A minibinder for a Pontibacter acetyltransferase

A tyrosine on an exposed strand lay at the heart of this site, offering a binder both a ring to lean on and a backbone to pair with. It belonged to our target, a GNAT family N-acetyltransferase from Pontibacter, and the binder was a miniprotein of 64 residues.

The target sequence: MEAVQTALETEELLLVPLTLEQMENFNENPEKITASLGVKDHTLFNPQPLYNLNSNFILPRLRKASSTDQAYNTRWLAISKDLNRVVADFLIKKGPDEEGEIEIGYGVYPKYERKGWMTKVVAGFLQWAQDQPRITTVMAETAKENISSIKVLQKNGFILSRETEKFFYWRKKVD

The starting binder: MEVKEIVEKFNKLVAELEKQDVIVDFLSSGPGKDDDGNDVQILNLKLVDKEGKEYPAALKVLVN

Predicted complex (target, then binder):
């Protein structure tokens, strides 16, 4: 696979921030994205809240982003090298701010549960984040009842930093 | 009710929440089961109202 677009390669994964051209196709023509990446599965997980997130939040930010800021303002795909398929996606929801903090959201695709893919994807992203001089801390949020997500974060060394009645807030220093 | 019709109603609800200054925030997604035991993908959201009160929400999406 050509690695021009790949931001990080691990033993098992390619982590790929989508370009503006690709994100313009996410909602209506996702097969153009997967074809351009040369992966086998031409379906991307995009239920309506994520569809709206693309249109109302991601695309407006990405269109305004400079070339050096695009990775912070787009959706990322995680591609299994052995399967040649998209197994997860994630995004940077906020940041980096003046303190170097970012916040992420993430999801494993349905066919790929129980193989630890989400844990591996978050680990790979943290490796990429560690190399970014603008990032000092990665943050995430979980509902308290979302045990699976809590475990993913704990396995990646995130530490509980705050909680409210219904939510946990997690932090991982990568500097 | 058709899944397409359900999706349209949900979209209208999300749009109405945004007009009311309710923030809809994506947290994570992953596998789960619905009440009938069917495999679903769960989309985990946080809703935040104008006063800052937080509400967990989970959308169950049939696989495929």
């Amino acid at each position: 696979m050509e690695a021009v677009q790949t931001a990080l390669e691990t033993e098992e994964l390619l982590l790929v921030p989508l370009t503006l051209e690709q994100m313009e196709n996410f909602n209506e023509n996702p097969e153009k994205i997967t074809a351009s990446l040369g992966v086998k599965d031409h379906t991307l997980f995009n239920p309506q809240p994520l569809y709206n997130l693309n249109s109302n939040f991601i695309l407006p930010r990405l269109r305004k982003a400079s070339s050096t800021d695009q990775a912070y303002n787009t959706r990322w795909l995680a591609i299994s090298k052995d399967l040649n398929r998209v197994v997860a996606d994630f995004l940077i929801k906020k940041g980096p701010d003046e303190e170097g903090e970012i916040e992420i959201g993430y999801g494993v695709y349905p066919k790929y549960e129980r193989k630890g893919w989400m844990t591996k994807v978050v680990a790979g992203f943290l490796q990429w984040a560690q190399d970014q001089p603008r990032i000092t801390t990665v943050m995430a949020e979980t509902a308290k009842e979302n045990i699976s997500s809590i475990k993913v974060l704990q396995k990646n060394g995130f530490i509980l930093s705050r909680e409210t009645e219904k939510f946990f807030y997690w932090r991982k220093k990568v500097d | 009710m058709e899944v397409k019709e359900i999706v349209e109603k949900f979209n209208k609800l999300v749009a109405e929440l945004e007009k009311q200054d309710v923030i809809v925030d994506f947290l994570s997604s992953g596998p789960g089961k619905d009440d009938d035991g069917n495999d679903v993908q769960i989309l985990n959201l946080k809703l935040v109202d104008k006063e800052g009160k937080e509400y967990p929400a989970a959308l169950k999406v049939l696989v495929n």

Every structure and every effect on binding here came from a computer model, and none was measured.

That tyrosine was the target's Tyr106. The binder's first strand paired with it and with Val108, while the binder's helix and second strand met the target around Phe45 and Pro49, and its third strand reached Lys166 and Phe167. Each variant was built on the incumbent, the best design up to that point, and compared with it.

1. Mutating the binder's Phe26 to Trp left predicted affinity about the same. On the first strand, phenylalanine had rested against the target's Leu50, Leu91, Gly105 and Tyr106. The larger ring gave up Gly105 but reached Leu53, Asp89 and Phe90, and the backbone hydrogen bond to Lys93 survived. The pocket apparently had room to spare, though filling it earned nothing here. The starting design remained the incumbent.

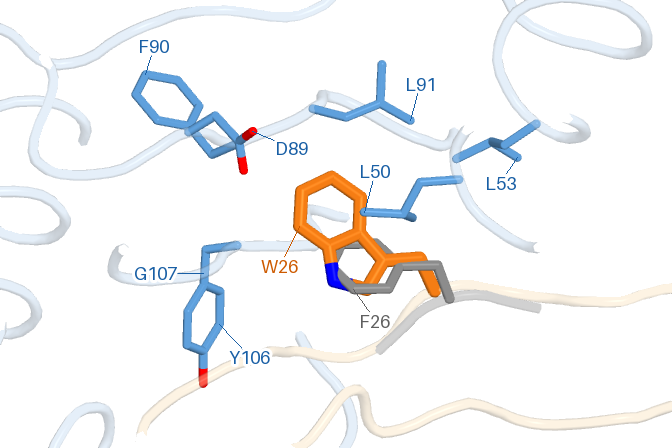
Phe26 to Trp near Leu50, Leu91 and Tyr106, with the old side chain in gray, the new one in orange and target residues in blue. Here and below, any dashes link polar atoms that lie close in one sampled model; the text counts only contacts that most of the models share.

2. Phe26 to Val, together with Gln41 to Arg, was expected to reduce affinity. The model could not place this binder with confidence, so there were no new contacts to read. Valine may have underfilled the pocket, or arginine may have suited the target's Phe45 and Pro110 less than glutamine had. The two could not be separated, and neither was kept.

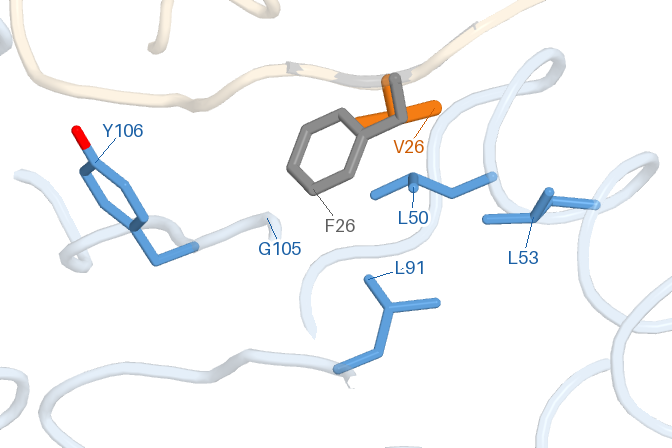
Phe26 to Val, with the target's Leu50, Leu91 and Tyr106.

3. Gln41 to Phe, on the binder's second strand, came out ahead in the prediction. Glutamine had touched the target's Phe45 and Pro110 and hydrogen-bonded to the Val108 backbone. Phenylalanine surrendered that bond but lay against Phe45, Val108, Tyr109 and Pro110, a largely nonpolar patch that plausibly preferred a ring. The binder's Glu2 also gained a salt bridge to the target's Lys111, and its Val3 settled against Phe45 and Pro110. This became the incumbent.

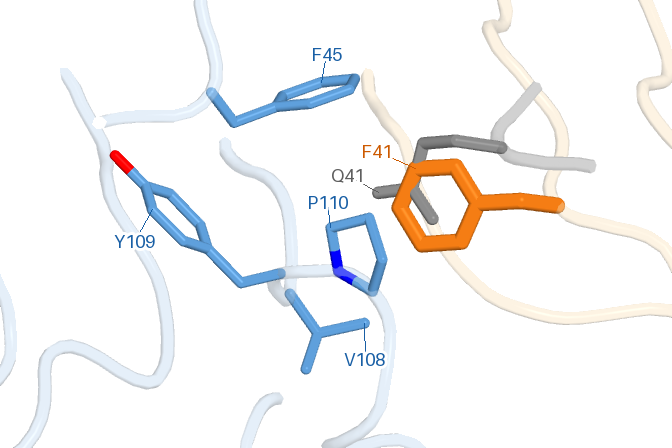
Gln41 to Phe among the target's Phe45, Val108, Tyr109 and Pro110.

4. With Phe41 to His, the prediction hardly moved. Histidine held on to the target's Phe45 and Pro110, let go of Val108 and Tyr109, and hydrogen-bonded to Glu113. The new contacts of the binder's Glu2 and Val3 disappeared. The polar bond may have offset the lost packing in this design, but Phe41 stayed.

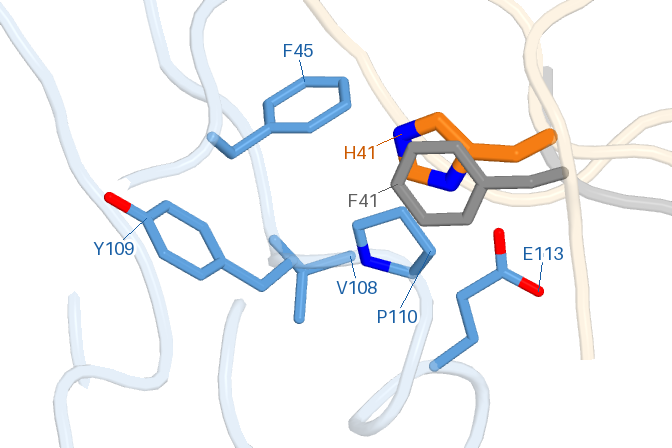
Phe41 to His, with the target's Phe45, Pro110 and Glu113.

5. Phe26 to Trp, combined with Tyr55 to Glu, brought a large predicted gain. On the binder's third strand, tyrosine had only grazed the target's Phe167, whereas glutamate lay against Lys166 and formed a salt bridge with it. Tryptophan made the same contacts as the phenylalanine it replaced. Its earlier neutrality made the charge pair a tempting explanation, but Glu55 was never tested alone, so the credit belonged to the combination. Both mutations entered the incumbent.

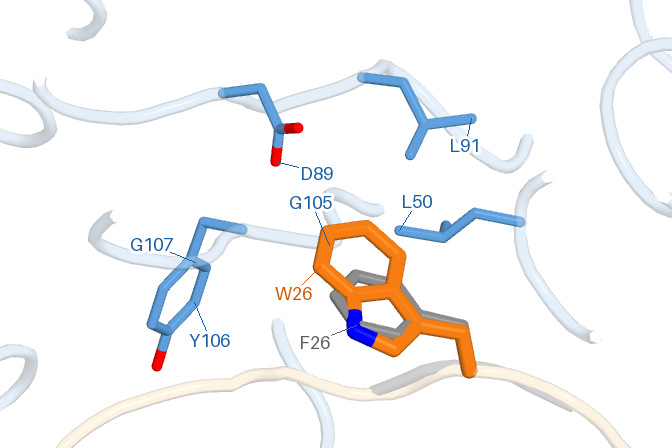
Phe26 to Trp beside the target's Leu50, Leu91, Gly105 and Tyr106.

6. Phe41 to His, made on this new incumbent, was expected to reduce affinity sharply. As before, histidine traded the target's Val108 and Tyr109 for Glu113, and the binder's Glu2 and Val3 lost contacts. The binder's Asp25 also sat near the like charges of Glu103 and Glu141. The local changes did not explain why the two histidine results differed, a warning that a mutation tolerated in one design may be costly in another. Phe41 was retained.

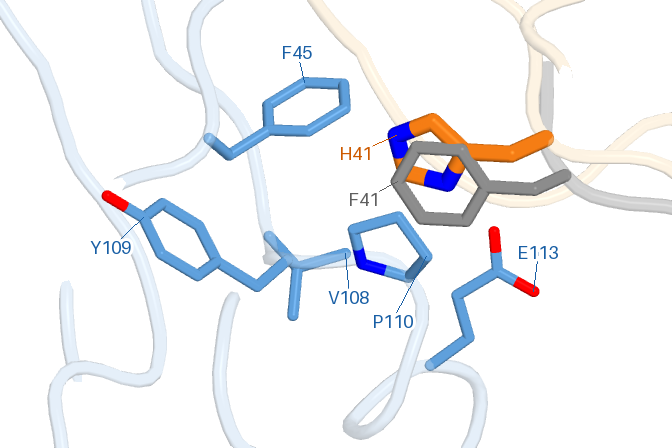
Phe41 to His, with the target's Val108, Tyr109 and Glu113.

7. Met1 to Ile with Leu45 to Phe fell far behind in the prediction. The binder's first residue had only brushed the target's Lys111, and isoleucine made no lasting contact. On the second strand, the new ring touched Pro49 just as leucine had. Meanwhile the binder's Glu2, Val3 and Ile6 lost their hold on Lys111, Thr43 and Pro110, respectively. Either mutation could have shifted that end of the binder, and both were dropped.

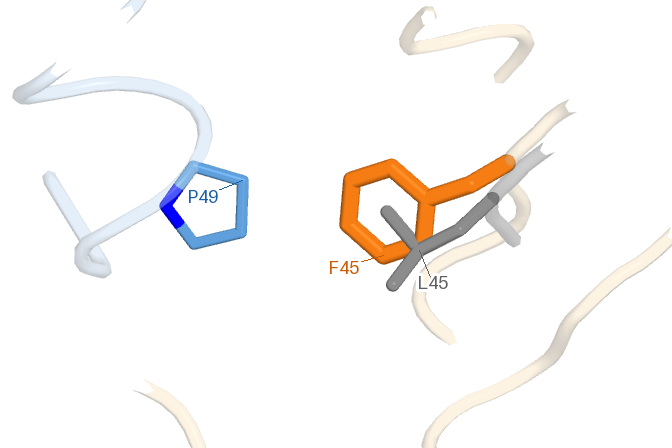
The binder's Leu45 to Phe, next to the target's Pro49.

8. Trp26 to Lys made the binder much less likely to bind, by the model. Lysine kept the target's Leu50 and found a salt bridge with Asp89, but lost Leu91, Gly105, Tyr106 and the backbone bond to Lys93. The binder's Leu43 and Leu45 also came away from Pro47 and Pro49. A charge pair seemed a poor substitute for a broad ring in this pocket, and Trp26 stayed.

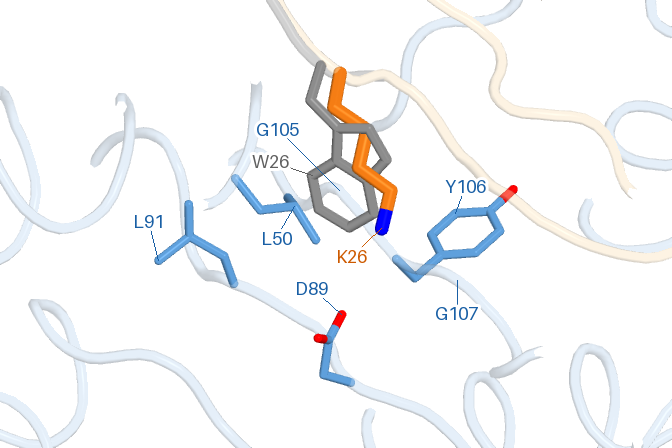
Trp26 to Lys, with the target's Leu50, Asp89, Leu91 and Tyr106.

9. For Glu54 to Trp, on the third strand, the predicted loss was large. The mutation removed an acid lying near the target's Glu141 and put a ring against Phe167, both of which looked attractive locally. Yet the binder's Glu2 and Val3 lost their contacts with Lys111, Thr43 and Phe45. The bulk may have disturbed how the whole binder sat, although the contacts did not establish that. The incumbent stood.

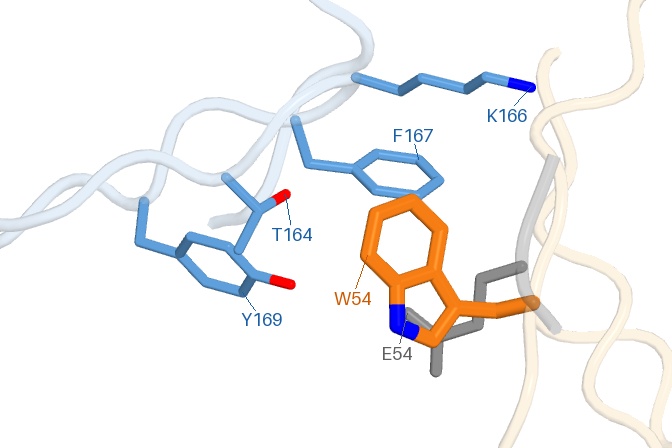
Glu54 to Trp near the target's Lys166, Phe167 and Tyr169.

10. Leu45 to Tyr also came out far behind in the prediction. Like leucine, tyrosine touched only the target's Pro49. The binder's Glu2 and Val3 again lost contacts, and its Asp25 moved near Glu103 and Glu141. Read alongside the variant carrying phenylalanine here, this suggested that an aromatic ring was too bulky for the position. Leucine was kept.

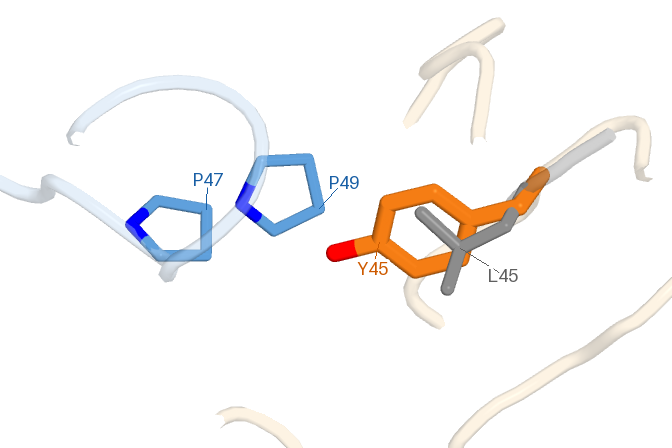
The binder's Leu45 to Tyr, with the target's Pro47 and Pro49.

11. Phe41 to Tyr was expected to reduce affinity. Tyrosine preserved the packing against the target's Phe45, Val108, Tyr109 and Pro110, and even added a hydrogen bond to the Val108 backbone. Nothing in those contacts accounted for the loss, though burying a hydroxyl can cost more than its bond repays. Phenylalanine remained.

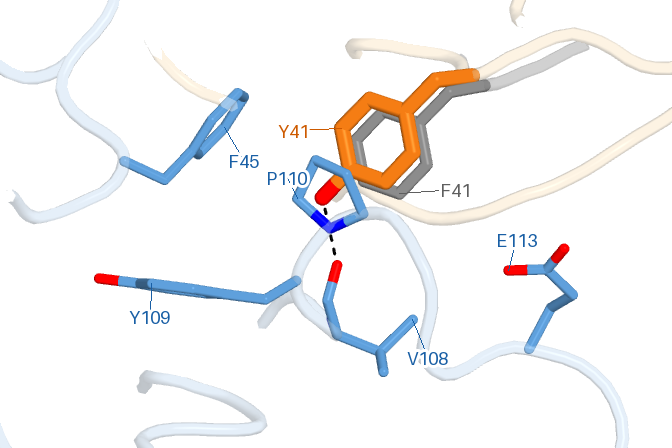
Phe41 to Tyr among the target's Phe45, Val108, Tyr109 and Pro110.

12. Asp21 to Tyr, in a binder loop, was expected to enhance affinity. Neither side chain made lasting contact with the target, so any benefit was presumably indirect. Nearby, the binder's Ile23 took over from Val24 against the target's Pro49, and Asp25 packed against Lys93, though it also approached Glu103. Farther off, the binder's Glu54 no longer sat near Glu141. A small resettling might have been responsible, and Tyr21 joined the incumbent.

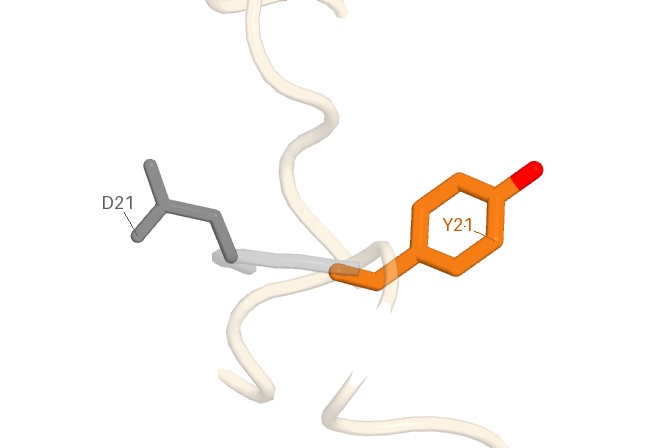
Asp21 to Tyr, with the old binder laid onto the new pose and no target residue close enough to draw.

13. Gly30 to Ala, on the first strand, came out level in the prediction. Both residues merely skimmed the target's Val108. The binder's Pro31 gained packing against Val108, while its Asp39 lost a salt bridge to Arg114. A methyl group seemed to fit without adding anything, and glycine was kept.

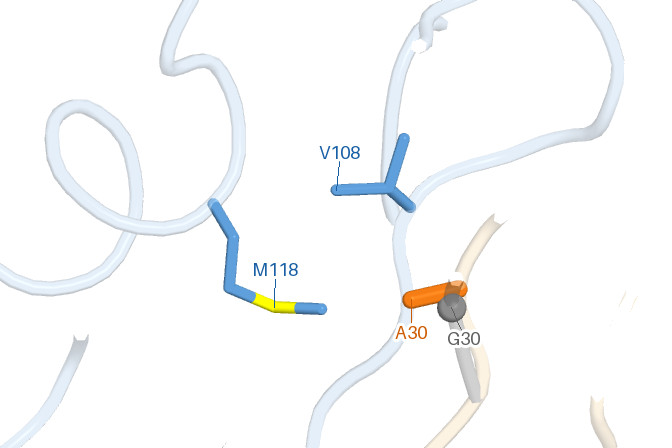
Gly30 to Ala, with the target's Val108 and Met118.

14. Glu2 to Tyr made no real difference to predicted affinity. Near the start of the binder chain, a salt bridge with the target's Lys111 gave way to packing against Pro110 and Lys111. Several weaker variants had lost that bridge, but this result suggested that its loss alone did not explain them. Glu2 stayed.

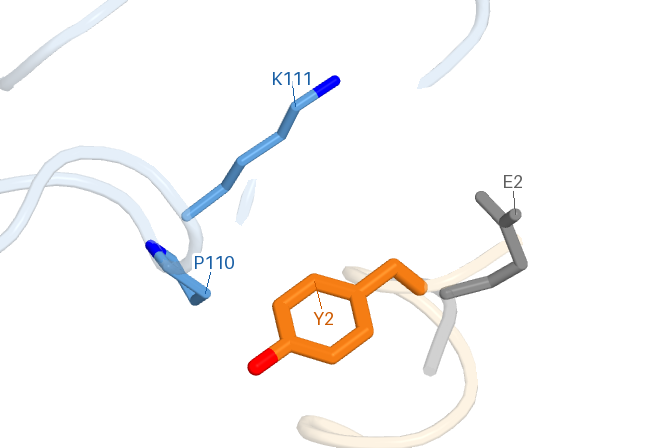
Glu2 to Tyr beside the target's Pro110 and Lys111.

15. Asn11 to Met, in the binder's helix, produced a predicted loss. Asparagine had packed against the target's Gln48 and hydrogen-bonded to its backbone. Methionine could not offer that bond and found no stable partner. New packing by the binder's Val3 on Pro110 and Pro31 on Val108 apparently did not compensate, so asparagine was retained.

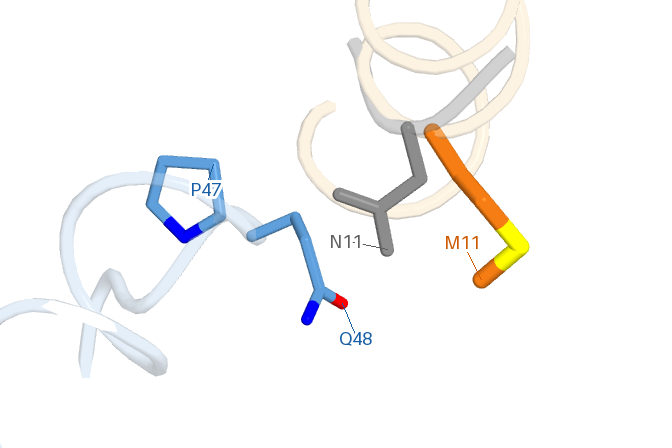
Asn11 to Met near the target's Pro47 and Gln48.

16. After Glu55 to Asp, the binder was about as likely to bind, by the model. The shorter acid still formed the salt bridge with the target's Lys166, which suggested that charge mattered more than reach here. Glu55 remained in the incumbent.

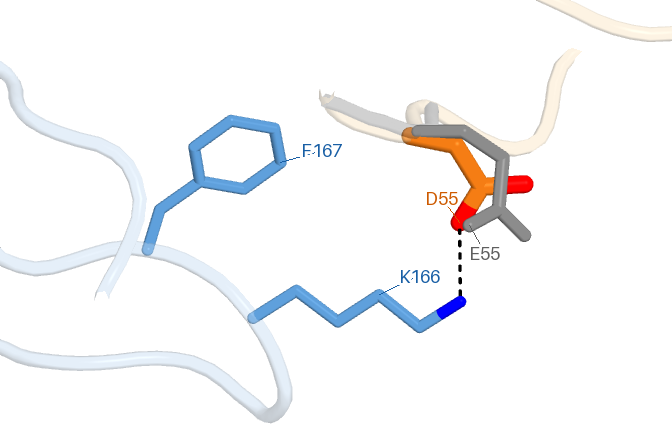
Glu55 to Asp, with the target's Lys166 and Phe167.

17. Ser28 to Thr, paired with Lys46 to Asn, came out behind in the prediction. On the first strand, threonine reproduced serine's packing on the target's Tyr106 and its hydrogen bond to Asn146. On the second, asparagine kept Phe167 but lost lysine's salt bridge to Glu141, and the binder's Glu54 again lay near that acid. The missing positive charge was a plausible cause, although neither mutation was isolated and the binder's Trp26 also lost touch with Gly107. Neither was carried forward.

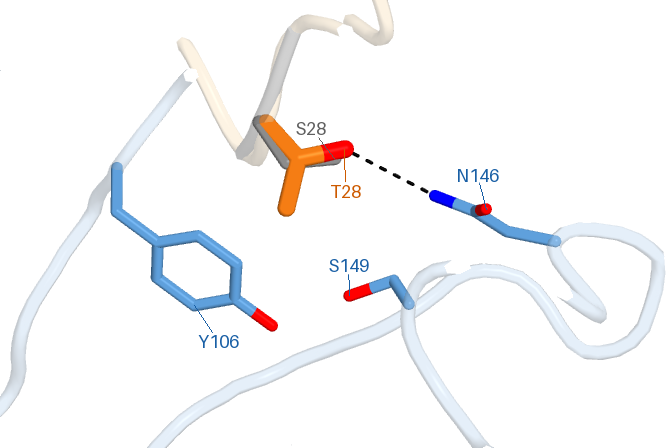
Ser28 to Thr, with the target's Tyr106, Asn146 and Ser149.

The best design overall was variant 12, which carried Asp21 to Tyr, Phe26 to Trp, Gln41 to Phe and Tyr55 to Glu. It came out far ahead of the start in the prediction, with a confidently modelled interface.

Its sequence: MEVKEIVEKFNKLVAELEKQYVIVDWLSSGPGKDDDGNDVFILNLKLVDKEGKEEPAALKVLVN

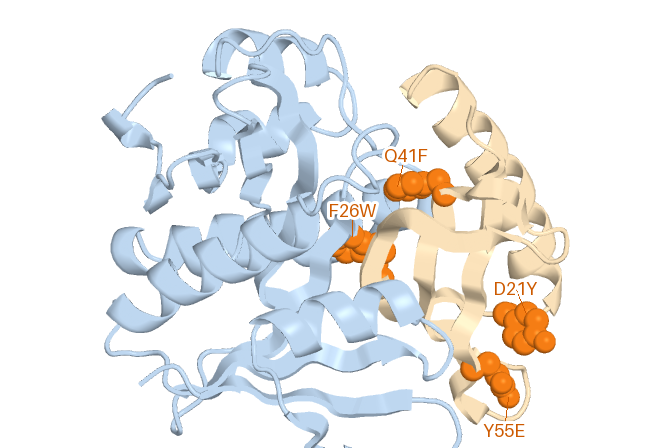
The final complex, with the target in pale blue, the binder in pale orange and the side chains that differ from the start as orange spheres.

What did this target want? The predictions favored a binder strand paired with the target's Tyr106 and Val108 and supported by aromatic side chains. Binder position 26 suited tryptophan or phenylalanine against Leu50, Leu91 and Tyr106. Position 41 did best with phenylalanine against Phe45, Val108, Tyr109 and Pro110, while the target's Pro49 was well served by leucine at binder position 45.

Around that core, the predictions favored matched polar partners: an acid of either length at binder position 55 for the target's Lys166, asparagine at 11 for the Gln48 backbone and, less certainly, lysine at 46 for Glu141. Tyrosine at 21 helped without touching the target, and positions 2 and 30 tolerated the changes tried.

The predictions argued against lysine in the pocket at binder position 26, a more polar ring at 41 once the other anchors were in place, methionine at 11, and bulky aromatics at 45 or 54. Several of those added a hydrogen bond, salt bridge or packing contact and still lost in the model, so a new contact was worth judging by what happened to the rest of the interface.